Mutations in a helical minibinder modeled against a DUF6968 domain-containing protein

The starting design was an 89-residue minibinder that laid its first and third helices against a DUF6968 domain-containing protein from an unclassified Mesorhizobium. All structures and effects on binding described here were computational predictions, and none was measured.

Target sequence: MAETFIERHFELGSTDEVTARFFRPVKRELDFCCDYEIAWPDKTRRFHAYGIDEVQALTLALRMAHANLLSSPEAKRGEIRWLGSSDLGLPVDSLPNPPSV

Starting design: NLEKLRLLKIMFQLLFIATFELIQNNASIKTVKKFKKIAKKYYKKVIKKSKDKKYSESAIELFSILDNLVEEYIEKNKDDDDDDDDDDN

A model of the two together, with the target as the first chain:
């Protein structure tokens, strides 16, 4: 039913991966829901983020997924990488620094 | 009523994120515990009012993650950055 809207694949150790999948935000009665999943090699965990519009729901989903990944034992062991870095490239605060020119 | 549940869900999510970000920015243990306590209050209200099993299961897992994050942060600060005596007076 729900289709993945966007994903990011992370390296997990030397041979595996973990994937963050985000589904297209959908309108509910009073709010918008952006589902997301963290797909580990042996299990997939599903979560729901809510916002007053599509943008907020998606933004909160991205921030919540970042917290999920960084709180895992795998991340604490330094096993989750994106492009070879422990910086996963997901939103980390509500007001990022202005970009460098 | 549905509007109240919507606000409770959004508040729980914001408090989850805020507590996580406080940890990432090395906030005091006192502040982190306070935000977790507030997050727990909203979590309990959301679980009590929600009829959506999928949301409830997600919220339970998210709160478990938050609880572990805070517990680990407290342990880290006791071992590494605690600059006072272990005694309290």
């Amino acid at each position: 039913m729900a289709e993945t809207f966007i994903e990011r694949h992370f390296e997990l150790g030397s041979t595996d991966e973990v994937t963050a999948r985000f589904f297209r935000p959908v309108k509910r009665e009073l709010d918008f829901c952006c589902d997301y999943e963290i797909a580990w090699p042996d299990k997939t965990r599903r979560f729901h983020a809510y916002g007053i519009d599509e943008v907020q729901a998606l933004t909160l989903a991205l921030r919540m997924a970042h917290a999920n990944l960084l709180s895992s034992p795998e991340a604490k062991r330094g096993e989750i990488r994106w492009l070879g870095s422990s910086d996963l490239g997901l939103p980390v605060d509500s007001l990022p620094n202005p970009p460098s020119v | 009523n549905l509007e109240k549940l919507r606000l409770l869900k959004i508040m729980f999510q914001l408090l989850f994120i805020a507590t996580f970000e406080l940890i990432q920015n090395n906030a005091s243990i006192k502040t982190v515990k306070k935000f977790k306590k507030i997050a727990k209050k909203y979590y309990k209200k959301v679980i009590k009012k929600s009829k959506d099993k999928k949301y409830s299961e997600s919220a339970i897992e998210l709160f478990s993650i938050l609880d572990n994050l805070v517990e680990e942060y407290i342990e880290k600060n006791k071992d590494d950055d605690d600059d006072d005596d272990d005694d309290d007076n």

The binder's helix 1 ran from the target loop at E29 to D31, across the strand bearing Y50, to the target helix bearing R63, M64 and A67. Helix 3 covered the target's strand residues R45, F47 and H48 and extended to its S71 and K76. Each step mutated the binder and was compared with the reference, the best design up to that point.

Step 1 was E21Q in helix 1, where E21 formed a salt bridge with target R63 and lay against target D93. When the mutation was modeled, the stability of the complex was essentially unaffected, and the reference was retained. Q21 hydrogen-bonded to target R63 and the backbone of D93, and touched S94. These neutral interactions may have compensated for the lost ion pair.

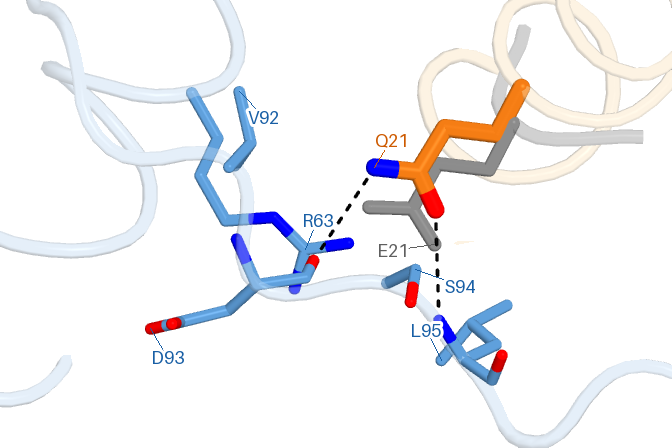
E21Q near target R63, D93 and S94, with the old side chain in gray, the new one in orange and target residues in blue. These views use one predicted model apiece and draw its polar contacts as dashes; only those that persist from model to model count as bonds in the text.

Step 2 combined F20V in helix 1 with L62I in helix 3. F20 had rested on target A67 and L70, and L62 on target F47 and M64. With both mutations, the binder's affinity was predicted to rise greatly, and this design became the reference. V20 retained target A67, while I62 kept both partners. Binder L14 and Q24 now reached target L60 and L70, respectively, and binder R6 met target I52. Removing a bulky ring may have let the helices settle more closely, although the two mutations could not be credited separately.

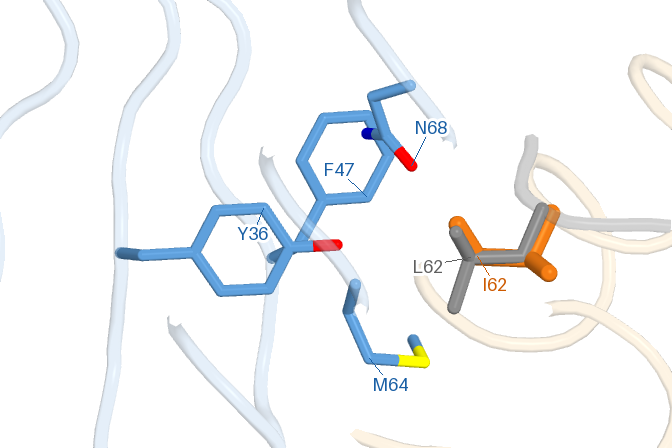
L62I with target Y36, F47, M64 and N68.

Step 3 was I17V, shortening a helix 1 side chain that lay against target R63 and M64. The variant came out behind the reference in predicted binding and was dropped. V17 touched the same residues, and binder E21 gained contacts with target V92 and D93, so the contacts offered no clear explanation for the loss.

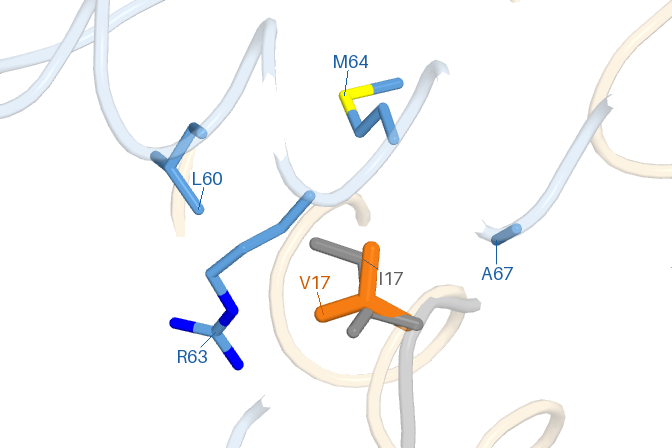
I17V with target L60, R63, M64 and A67.

Step 4 was L69S in helix 3, where the leucine leaned on target S71. In this case predicted binding improved, and the mutation was carried forward. S69 formed a hydrogen bond with target S71. A small side chain probably suited this polar spot better than a bulky hydrocarbon did.

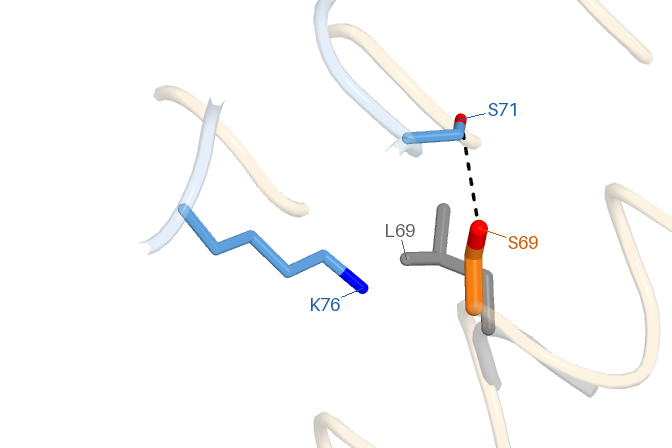
L69S with target S71 and K76.

Step 5 was I65H, at a helix 3 position that rested on the ring of target F47. Introduced into the reference, it produced a large loss in computed binding and was discarded. H65 only grazed target F47, N68 and S71. The salt bridge from binder E21 to target R63 disappeared, as did the hydrogen bond from binder S69 to target S71. The polar imidazole apparently could not replace the aliphatic packing and may have disturbed the wider interface.

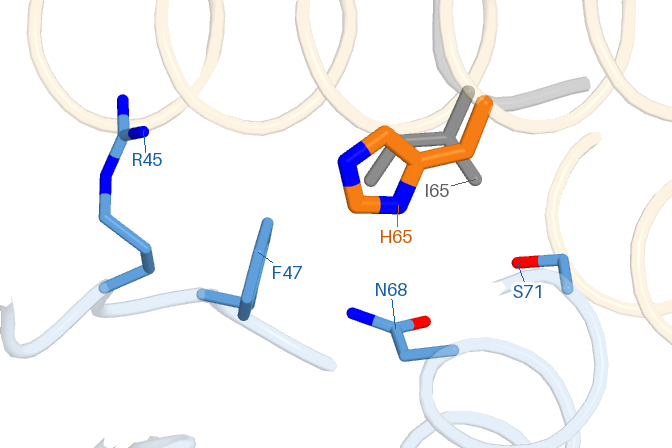
I65H with target R45, F47, N68 and S71.

Step 6 applied I17V to the reference that now included S69, with I17 still lying against target R63 and M64. When it was modeled, the complex was about as stable as before, and the reference stood. V17 again preserved both contacts. The penalty seen in step 3 therefore either depended on the surrounding sequence or reflected variability in the prediction.

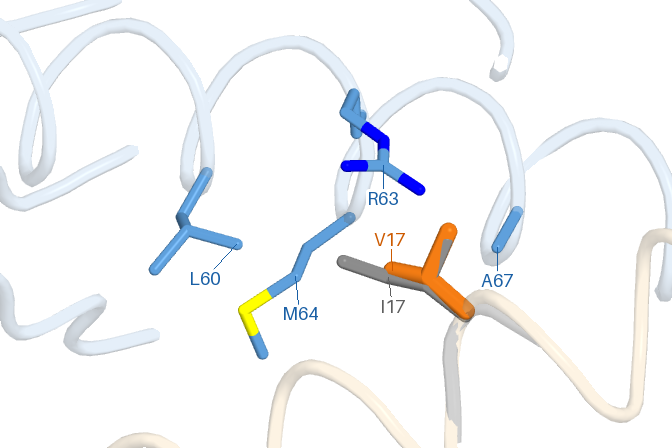
I17V with target L60, R63, M64 and A67.

Step 7 paired L14K in helix 1 with E72D in helix 3. L14 had touched target L60, and E72 had formed a salt bridge with target K76. A binder carrying both was expected to gain affinity, and it became the reference. K14 still lay against target L60, and the shorter D72 preserved the salt bridge. Lysine can pack through its methylene chain while leaving its charged tip in water, which might have suited position 14, but this step alone did not separate the mutations.

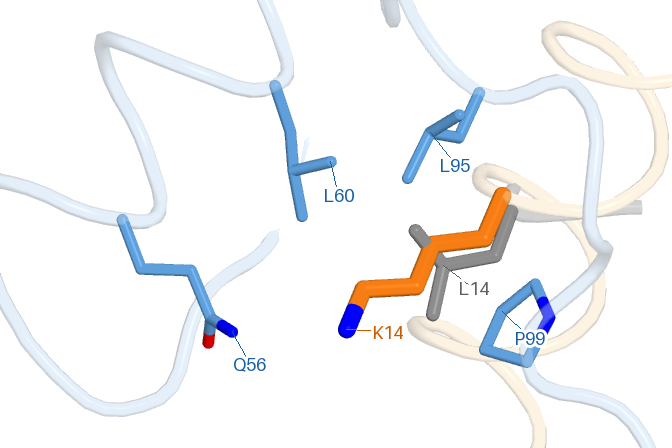
L14K with target Q56, L60, L95 and P99.

Step 8 made two mutations in helix 3, E61D and I62L. E61 formed a salt bridge with target R45 and touched F47, while I62 lay against target F47 and M64. The pair fell behind the reference in predicted binding and was not kept. Both new residues retained the same partners. The shorter reach of aspartate or the different branching of leucine may have worsened the fit around target F47, but the contacts did not show which.

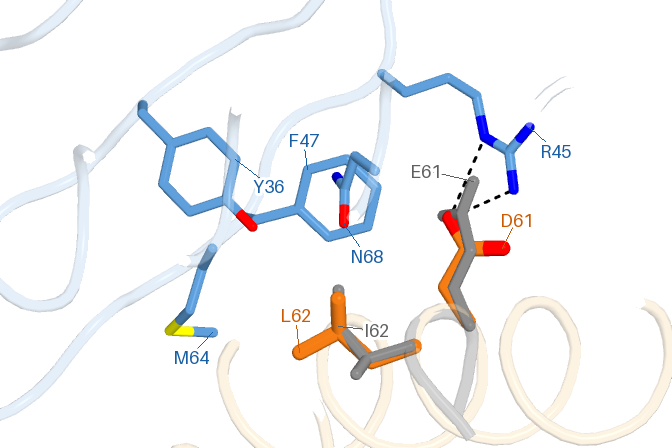
I62L and E61D with target Y36, R45, F47, M64 and N68.

Step 9 introduced K9R and I17R into helix 1. K9 paired with target D31 and lay along Y50, and I17 contacted target R63 and M64. Here predicted binding became much worse, and the variant was set aside. R9 kept the lysine's interactions, while R17 additionally reached target A67 and formed a salt bridge with D93. However, binder R6, I10 and Q13 lost their packing against target I52, G51 and Y50, respectively. A long, charged residue beside target R63 and M64 may have displaced the helix, though K9R could also have contributed.

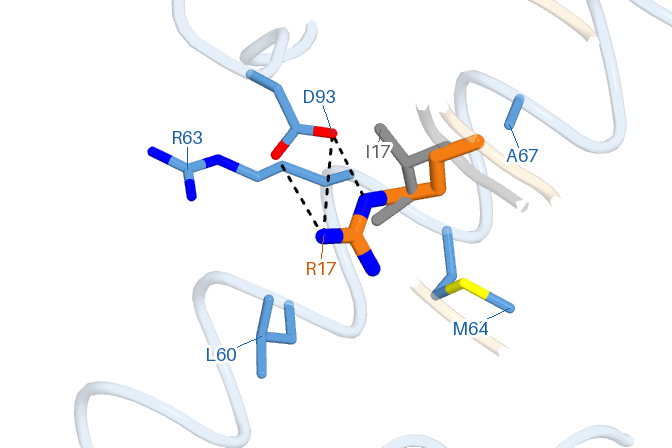
I17R with target L60, R63, M64, A67 and D93.

Step 10 combined K14E and A18E in helix 1. K14 touched target L60, whereas A18 had no persistent partner. Added to the reference, they produced no net change in computed binding and were not adopted. E14 only brushed target Q56 and L60, and E18 remained free of lasting contacts. Unless the mutations offset each other, a positive charge at position 14 was not essential.

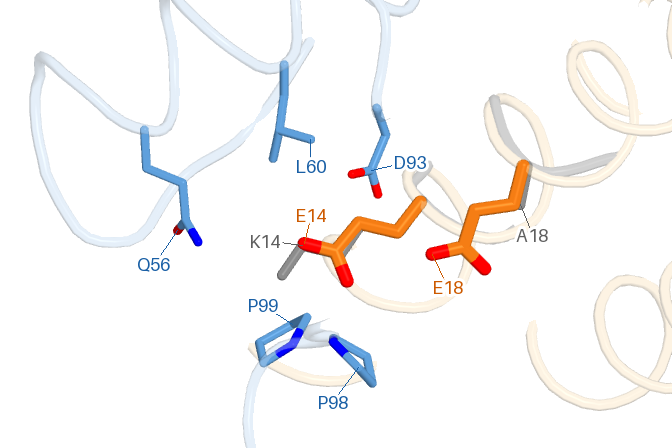
K14E and A18E with target Q56, L60, D93, P98 and P99.

Step 11 was Y55L in helix 3, where the tyrosine lay against target Y50. The modeled complex was neither clearly stabilized nor destabilized, leaving the reference in place. L55 kept that contact. Binder D52 lost a hydrogen bond to target Y50, while binder L2 and R6 gained contacts with target E29 and L30. An aromatic ring thus seemed unnecessary at position 55.

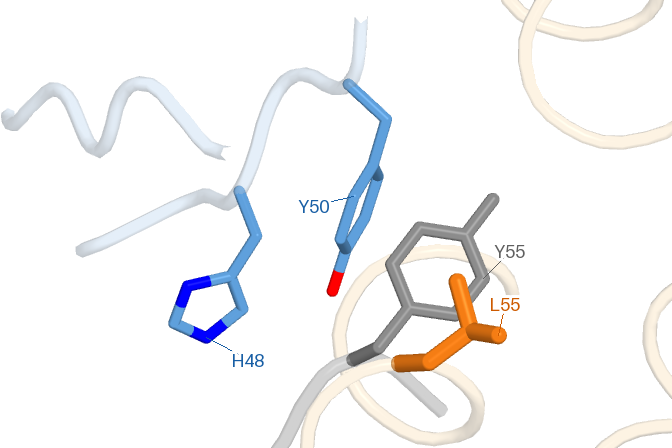
Y55L with target H48 and Y50.

Step 12 was K14L, restoring the original residue where lysine lay against target L60. With this reversion, affinity was predicted to fall, so K14 stayed. L14 also touched target L60. The hydrogen bond from binder D52 to target Y50 was lost, but that had happened without penalty in step 11. The result suggested that L14K had contributed to the gain in step 7. Together with the tolerance of glutamate, it pointed to a preference for a long, polar-tipped side chain.

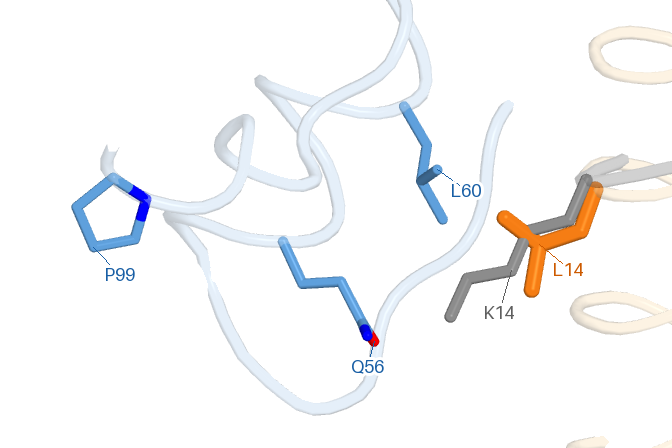
K14L with target Q56, L60 and P99.

Step 13 was K34R in helix 2, at a position with no lasting target contact. The variant came out level with the reference in predicted binding and was not retained. R34 likewise stayed clear of the target, consistent with a conservative exchange outside the interface.

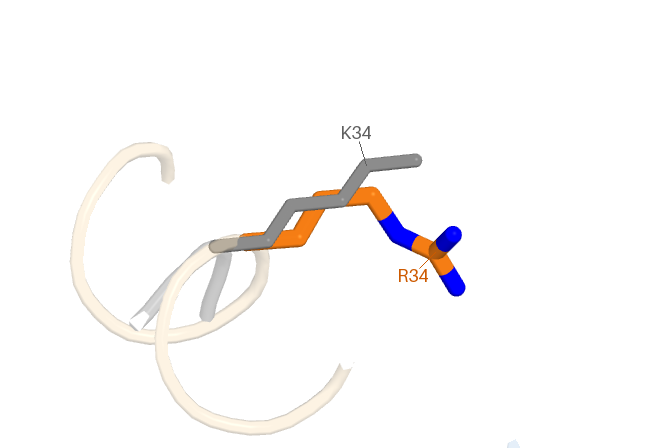
K34R, with no target residue close enough to be drawn.

Step 14 combined R6Y and I17L in helix 1. R6 hydrogen-bonded to the backbone of target L30 and touched D31 and I52, while I17 lay against target R63 and M64. For this pair, predicted binding worsened, and the reference was kept. Y6 contacted all of arginine's partners but lacked the hydrogen bond. L17 kept its partners, although binder V20 lost a contact it had by then formed with target L70. Either the missing hydrogen bond or the altered shape at position 17 could have been responsible.

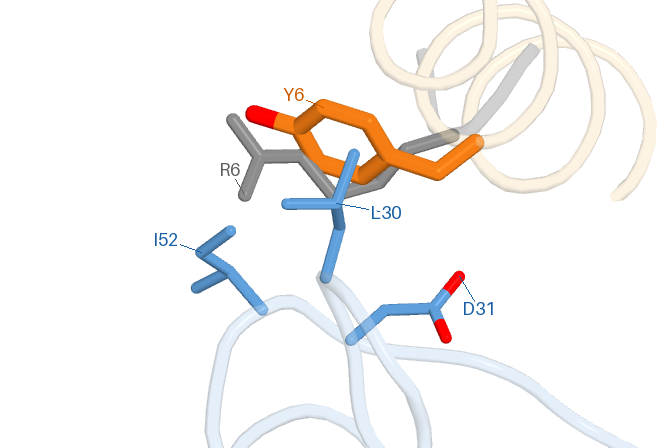
R6Y with target L30, D31 and I52.

Step 15 joined I17V, at the contact with target R63 and M64, to S69A, which removed the hydroxyl bonded to target S71. In the reference background they produced no net change in computed binding, and neither was carried forward. V17 kept its partners, binder V20 lost target L70, and A69 made only glancing contact with target S71 and K76. Since I17V alone had been neutral in step 6, the benefit of serine probably owed more to its small size than to its hydrogen bond.

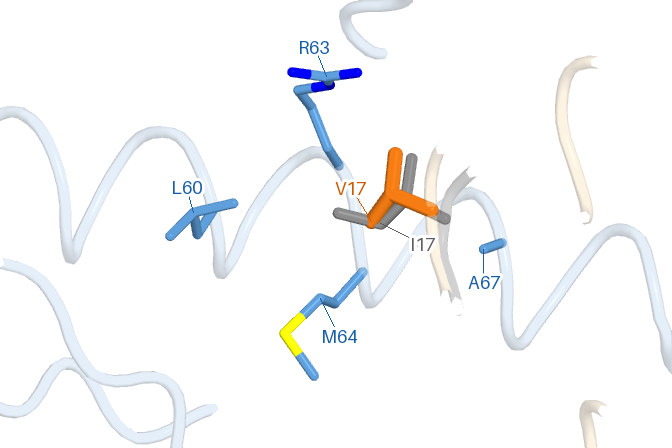
I17V with target L60, R63, M64 and A67.

Step 16 paired L2H in helix 1 with S58Q in helix 3. L2 touched target L30, and S58 lay against target H48 and hydrogen-bonded to its backbone. When the pair was modeled, the complex was largely unaffected, and the reference was unchanged. Both new residues preserved those interactions. Q58 also reached target F47, and binder L15 met target P99, but binder I65 lost target F47 and binder D52 lost its bond to target Y50. The gains and losses may have balanced.

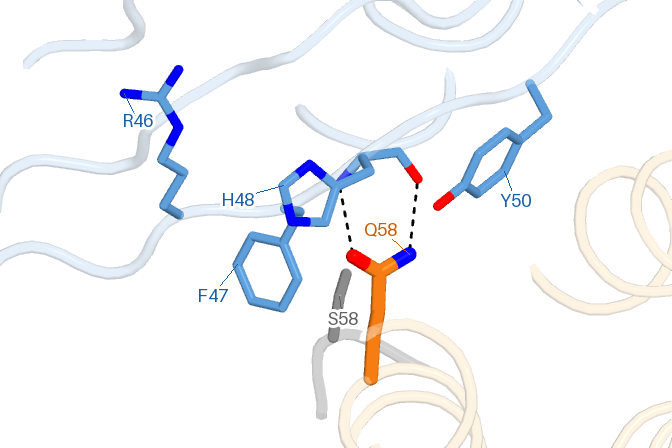
S58Q with target R46, F47, H48 and Y50.

The best design overall was that of step 7, carrying L14K, F20V, L62I, L69S and E72D. It was predicted to bind far better than the starting design, and its interface was modeled with confidence.

Final design: NLEKLRLLKIMFQKLFIATVELIQNNASIKTVKKFKKIAKKYYKKVIKKSKDKKYSESAIEIFSILDNSVEDYIEKNKDDDDDDDDDDN

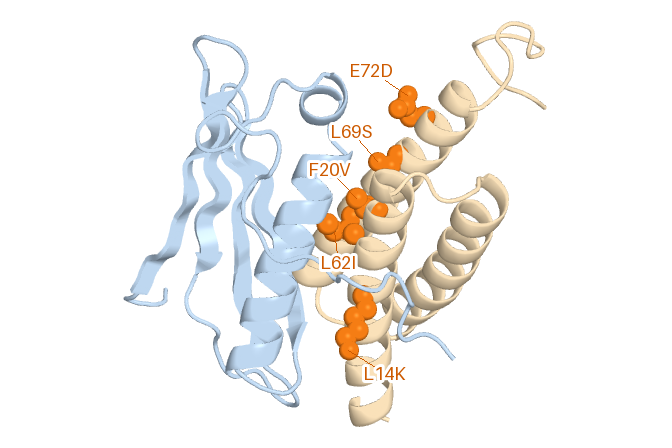
The final complex, with the target in pale blue, the binder in pale orange and side chains that differ from the start as orange spheres.

Overall, the predictions favored compact, branched hydrophobic residues facing target F47, M64 and A67. On the binder these were I17, V20, I62 and I65, with V20 and I62 having been introduced only as a pair and valine sometimes tolerated at 17. Nearby, they favored a small residue at binder position 69, facing target S71, and lysine over leucine at position 14, beside target L60. The best design also used binder R6, Q13 and S58 to hydrogen-bond to the target backbone at L30, Y50 and H48, and binder K9, E21, E61 and D72 to pair with target D31, R63, R45 and K76, respectively. Binder positions 2, 21, 34, 55 and 58 tolerated the substitutions tried. The predictions argued most strongly against histidine at position 65 and the K9R and I17R pair, and also against leucine at 14 or 69, R6Y with I17L, and E61D with I62L.